# A helical minibinder against an IS110 family transposase

The starting design is a 73-residue minibinder that lays two helices and a tail against an IS110 family transposase from Actinomycetes, possibly just one domain of that protein.

Target: MLFIGDDWAEGHHDIEVEDDVGRRLARIRLPEGVEGLARLHEVVAEHLDPDSTGSSDLPEGAVVVGIETDRGVWVSALLACGYQVYAINPMSAARYRERHGTSGAKSDAGDAHVLAEIVRLDRGHHRQIAGDSPQVEALKLLARAHQGLIWDRTRHLQRMRSALREYFPAALTAFDNLAAPDTLALLRKAPDPDSAARLTTAQITAELARAHRRGELADGQLAHDRSFHRWVSI

Starting binder: MSLIDKLENLEKIDEIIDQLLKLLKRFYKKFDHDFDDDDDDDFDHSFEDLHKEVKKAVKNYKKKFKFNFDDDD

Here is the predicted structure of the unmutated complex.
């Protein structure tokens, strides 16, 4: 079971994800909108293990969210996907913060942590937002399709990571983000250690240049080049 | 099966996610504006169009992905 504190601000959400014993599994700032929702679904999938569910859908009651608002497309999308969402009164959050000695820390992480702790320990004293509103129903098909594809993607990445750990662990050491387009392009060219050992620096550079011309490389191309050269040099 | 087959499946998933992301961006922007103005005649029409596109994309994805995924396990 995951417990999420969502400290909403204009333009972004500060998120803390905790397990059932209060260990922080993730702390991240998400942009407002669809990209932020996609990233939230990825983080949830990484910590719930989609393979153990045998489904593309979020299990009932698996994720509980504490947020200080009860409105907006963000909340409606979470409800449509099967998240349990609790509206936390700002005064209650402030009182909880005061009792637990987080005074003077106006960091967004501190506020998200308070919301996560409230829904983990005390959610019975807060209002759960109803998931059957017309707004939630309007979003349900679209939001569930989006979440389900992200879960399936995460499942495939986990299986790829497990396979690489067994026969090609150097690939996991070389790349921070296995899902990055340039990482996938290089792995397609060098899917095993023997193939990787046969790649020349010129071949690596050519493959990265092709990925860049297709717009598959983003900011930080120099960092990716250095990481891949480090991998091949090992 | 092979890492190459897994990479091809992931590429197909990413293409459909990108298509849905574009549809979701259109919906999010329109939903947010219409909801604030309390005038949503265009909302119902745009919602039906988005639903048709999402249903098509999801159906195509499930057909392709279920075939590759179930056969590999």

Binder helix 1 runs along a long target helix, from M160 and nearby P191 at one end, past R153 and L149, to L139 and target V34 and V73 at the other. Helix 2 flanks it around L141, and the tail reaches H156 and R159. Residues numbered above 73 belong to the target, and lower ones to the binder unless marked otherwise.

The structures and binding effects here are all computed, not measured, and may be mistaken. Each mutant is built on and compared with the reference, the best design so far.

## The N-terminus and the central contacts

In L3I/F27G/F47M, the original L3 rests on M160 and P191, F27 on L139 and L142, and F47 on A138. The mutant is predicted to associate about as readily as the reference, which stays. I3 adds L164, while G27 and M47 only graze the target. Either the two rings matter little or small gains offset their loss.

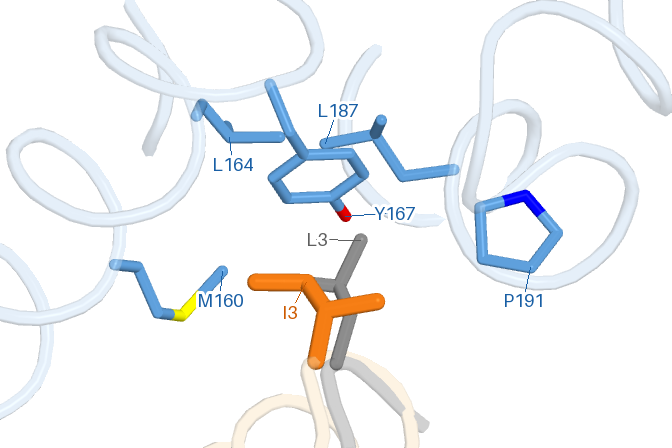
L3I beside target M160, L164 and P191, with the old side chain gray, the new one orange and target residues blue. These views use one predicted model apiece and draw its polar contacts as dashes; a bond that most other predictions lack is treated as absent in the text.

I17W/H51L/F65L replaces I17, which lies against L149, I150 and R153; H51, which touches L141 and hydrogen-bonds to the A138 backbone; and F65, which meets H156. The computed outcome is negative for binding, and the swaps are dropped. The mutant cannot be placed reliably on the target. Tryptophan may be too bulky for this central position, though either other swap could be responsible.

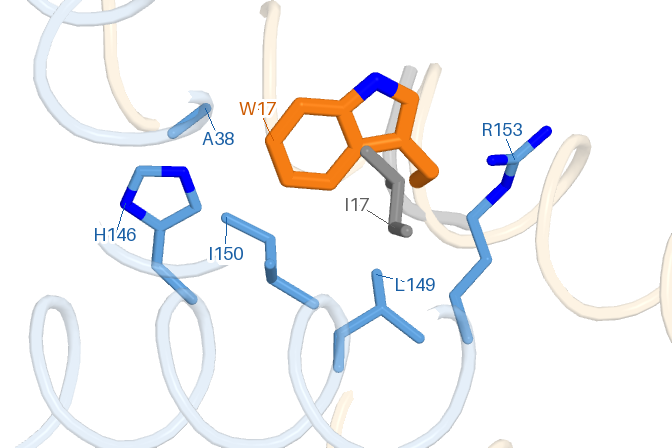
I17W with target L149, I150 and R153.

L3M changes only the leucine on M160 and P191. Its predicted binding is superior, and it becomes the reference. Methionine keeps both partners and adds L164, Y167 and L187. The longer, flexible chain probably reaches further into this hydrophobic pocket than branched leucine or isoleucine can.

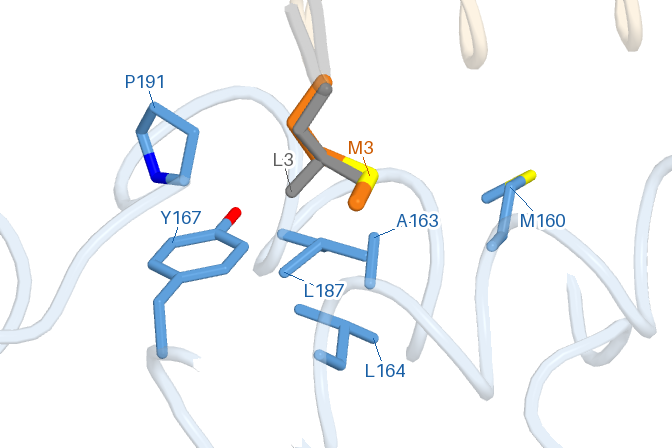
L3M among target M160, L164, Y167, L187 and P191.

In L10M/H51V/V54K/D72W, L10 starts out among R153, H156, L157, M160 and L184. H51 touches L141, V54 touches L141 and L142, and D72 forms a salt bridge with R159. The mutant is expected to associate less readily and is set aside. M10 loses M160 and L184, K54 puts a charge beside L142, and W72 trades the salt bridge for packing on H156, R159 and M160. Poorer packing at position 10 is one plausible cause.

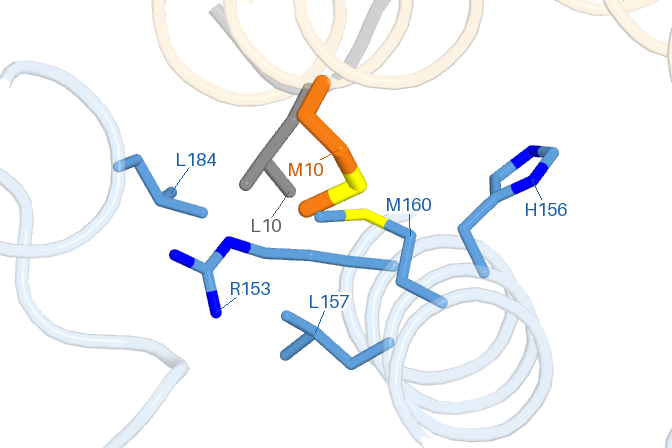
L10M with target R153, H156, L157, M160 and L184.

I13L/F43T/V58A alters I13, which lies on R153 and H156, and two residues at the margin, F43 near A138 and V58 near A145. Computed binding is flat, so the reference holds. L13 shifts toward L149 and D152 while keeping R153, and T43 and A58 make no lasting contact. Those two positions apparently had little to lose.

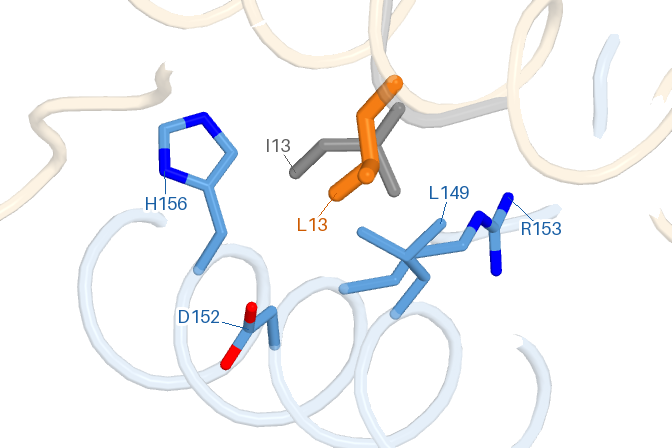
I13L with target L149, D152, R153 and H156.

## The two ends of helix 1

In L7V/N9Y/Y28F/F47M, L7 initially contacts M160, L184, L187 and R188, N9 brushes H156, and F47 rests on A138. Y28 hydrogen-bonds to target E32 and lies against target G33, V34, L37 and V73. Set against the reference, this mutant is predicted to bind better, and all four swaps carry forward.

V7 keeps only L184, Y9 settles on H156, and M47 stays on A138. F28 gives up the hydrogen bond and target L37 but gains A77. A ring against the histidine and a fully nonpolar residue at 28 could both help, but neither is tested alone.

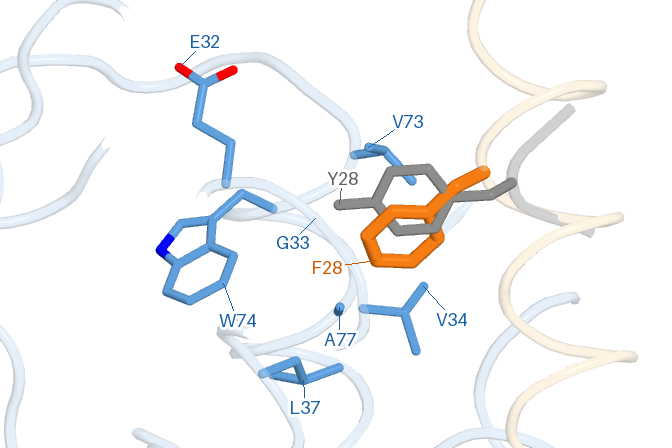
Y28F with target E32, G33, V34, L37, V73 and A77.

F31V shrinks a ring that touches target G72, V73, S76 and Q135. The mutant should associate as readily as the reference, by prediction, and F31 stays. Valine only skims target V73 and Q135, so the ring's extra contacts seem dispensable.

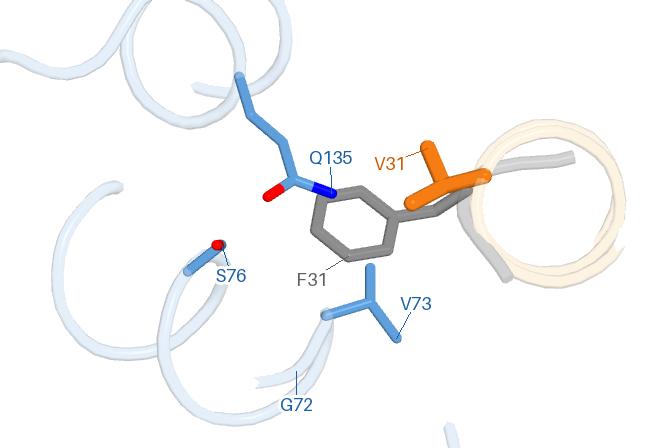
F31V with target G72, V73, S76 and Q135.

V7D/M47I/Y61M changes V7 on L184, M47 on A138, and Y61, which lies on L149 and hydrogen-bonds to D152. The computed effect is unfavorable, and the reference stands. D7 hardly reaches L184 and R188, I47 loses contact, and M61 just grazes L149, without the hydrogen bond. A carboxylate among leucines is probably costly, as the loss of the tyrosine may be.

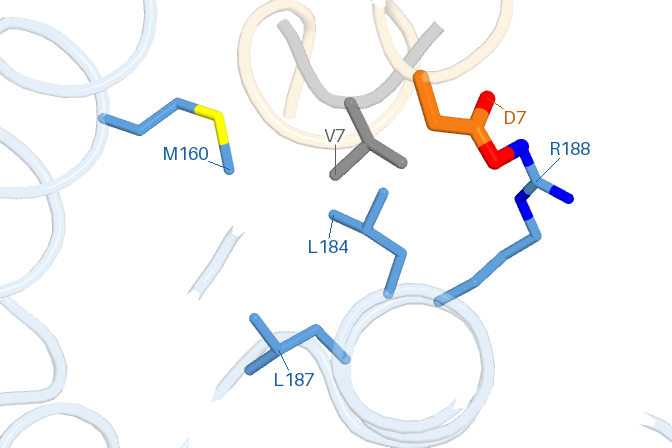
V7D with target M160, L184, L187 and R188.

## The middle of the groove and its rim

In I16F/L20M/L21A/F35E, the old I16 touches L149, and L20 spans A145, H146 and L149. L21 meets target V34, and F35 meets Q135. Modelled binding is superior, making this the reference. F16 stays on L149, M20 exchanges L149 for L142, A21 is barely in contact, and binder E35 comes away from the target. The contacts do not explain the gain, though reshaped packing along the groove may contribute.

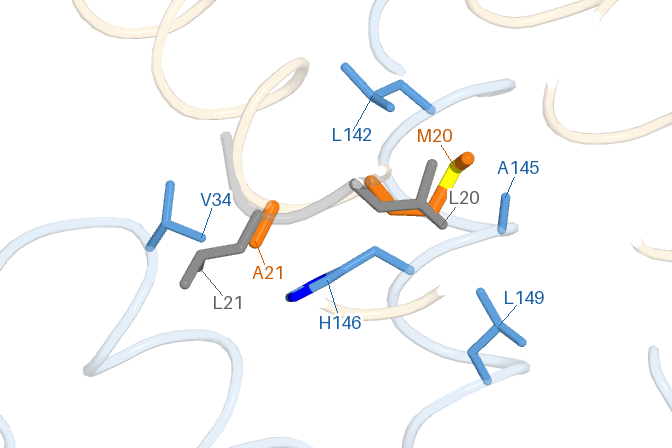
L20M and L21A with target V34, L142, A145, H146 and L149.

V7M/I17V/A21L/V58W takes V7 on L184 and L187, I17 on L149, I150 and R153, and two light contacts: A21 near target V34 and H146, and V58 near A145. Association is predicted to be less favorable, so nothing is kept. M7, L21 and W58 all make fuller contact, but V17 loses R153, as does L10, while M3 loses P191 and M20 loses L142. Added bulk may be disturbing well-seated residues.

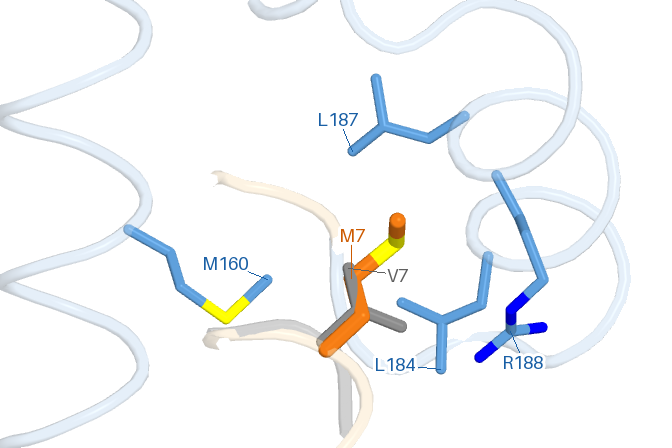
V7M with target M160, L184, L187 and R188.

F27W/D32I/F43L involves F27 on L139, D32 just short of target V73, and F43, which has no stable partner here. The computed outcome is neutral, leaving the reference unchanged. W27 and I32 both pack against target V73, and L43 brushes Q135. More hydrophobic surface on this rim seems to buy little.

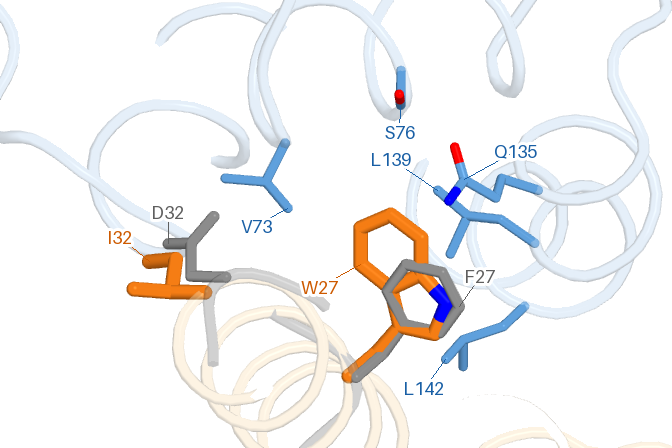
F27W and D32I with target V73, Q135 and L139.

## The tail and the patch around target V73

In F27G/V54G/D72F, F27 touches L139, V54 touches L141 and L142, and D72 has no persistent contact in this reference. Predicted binding is superior, and the three swaps are adopted. The glycines make little or no contact, while F72 lies on H156 and R159. L24 gains A143 and F28 gains L139, though K6 leaves H156 and M160.

The new ring may anchor the tail, and the glycines may let neighbors settle closer. Neither idea is isolated: F27G appeared earlier in a neutral mutant, and an aromatic at 72 in an unfavorable one.

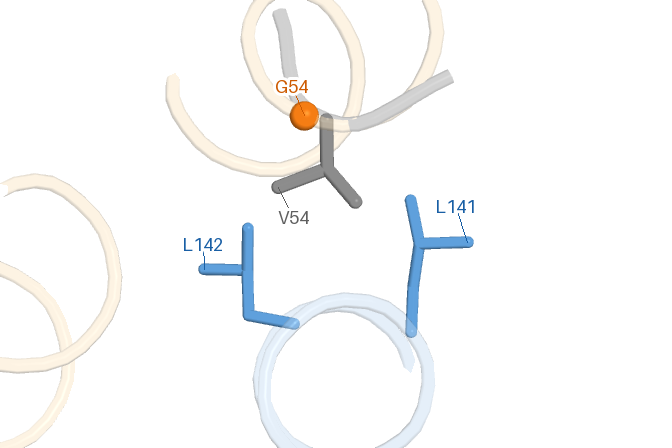
V54G with target L141 and L142.

F31V returns in this background, where the ring contacts target V73 and V136. It is expected to associate just as readily, and the reference is retained. Valine now sits against target V73, Q135 and L139, so a smaller hydrophobe again appears sufficient.

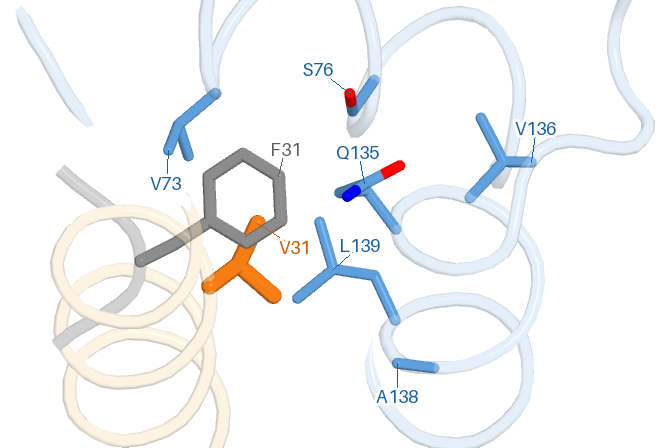
F31V with target V73, Q135, V136 and L139.

D14E/A21P/F67H changes D14, salt-bridged to R153; A21, lightly touching target V34 and H146; and F67, which has no regular partner. The computed outcome is strongly negative for binding, and the mutant is discarded. E14 keeps the salt bridge, P21 meets target V34, and H67 stays free, so the contacts hardly explain it. Proline is the likeliest cause, since it breaks backbone hydrogen bonding in the middle of the main binding helix.

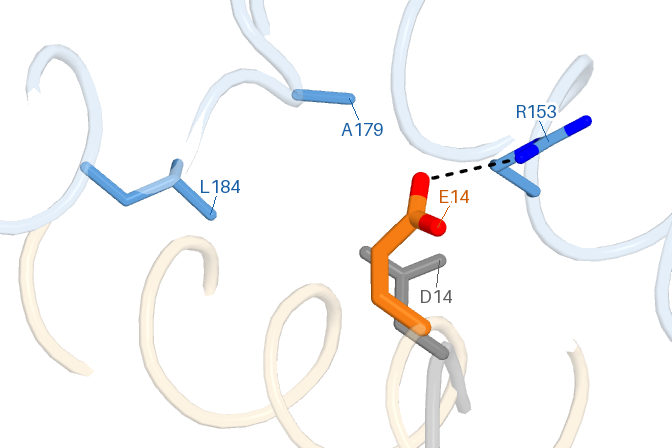
D14E with target R153, A179 and L184.

Y9S/F28I/F43Q/F69Q removes four rings: Y9 on H156, F43 on Q135, F69 on R155, H156 and R159, and F28 on target G33, V34, V73, A77 and L139. Modelled binding is indistinguishable from that of the reference, which remains. S9 grazes H156, I28 keeps only target V73, and both glutamines lose touch. New contacts from K6, I13 and M20 may compensate, but the tolerance is largely unexplained.

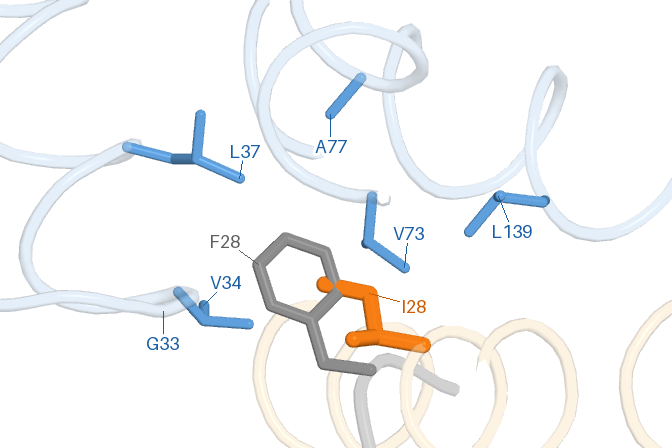
F28I with target G33, V34, V73, A77 and L139.

K25F/F28A/G54A replaces that same F28, along with G54, just touching L141 and L142, and K25, which lies on target V34 and forms a salt bridge with target E35. The mutant is predicted to associate less readily and is dropped. F25 covers target G33 and V34, A28 keeps only target V73, and A54 meets L142. Since isoleucine at 28 shed the same contacts without net cost, the lost salt bridge is a reasonable suspect, though alanine may simply be too small.

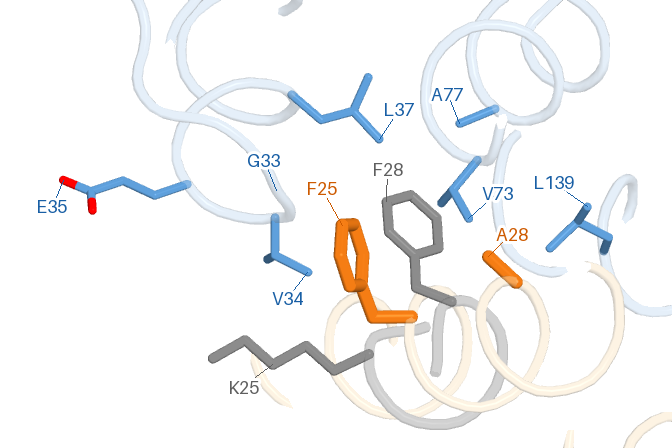
F28A and K25F with target G33, V34, E35 and V73.

## What this target wants

The best design is the reference established by F27G/V54G/D72F. It is predicted to bind far better than the start, with a confidently modelled interface.

Final binder: MSMIDKVEYLEKIDEFIDQMAKLLKRGFKKFDHDEDDDDDDDFDHSMEDLHKEGKKAVKNYKKKFKFNFDDFD

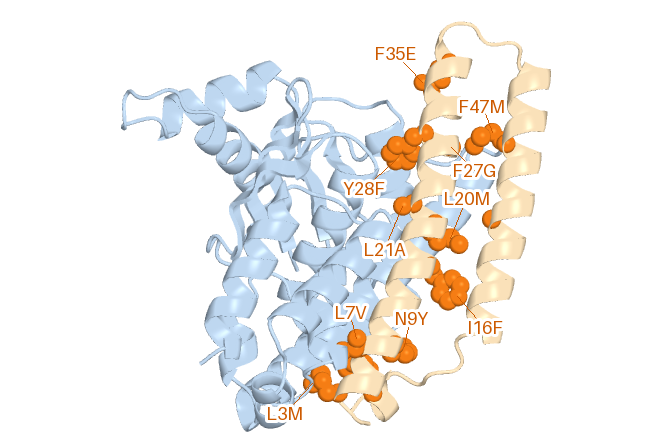
The final complex, with the target pale blue, the binder pale orange and side chains that differ from the start as orange spheres.

The predictions favor an unbroken helix 1 with a fitted hydrophobic face. Methionine at 3, reaching L164 and Y167, is the one gain traced to a single swap. The favored face continues with valine at 7 and leucine at 10 near L184, isoleucine at 17 on L149 and I150, methionine at 20 and leucine at 24 around H146, and phenylalanine or perhaps isoleucine at 28 on target V73.

Complementary charges border it: E11 with R188, D14 with R153, and K25 with target E35. The favored design also has rings at 61, on L149, and at 9 and 72, around H156, although not every ring appears essential. Positions 27, 31 and 43 tolerate smaller residues.

The predictions argue against proline within helix 1 and, more tentatively, against charge at 7 or 54, resizing I17, and giving up the K25 salt bridge. Each warning comes from combined swaps. Overall, they favor side chains that fit the groove over bulk added merely to make more contact.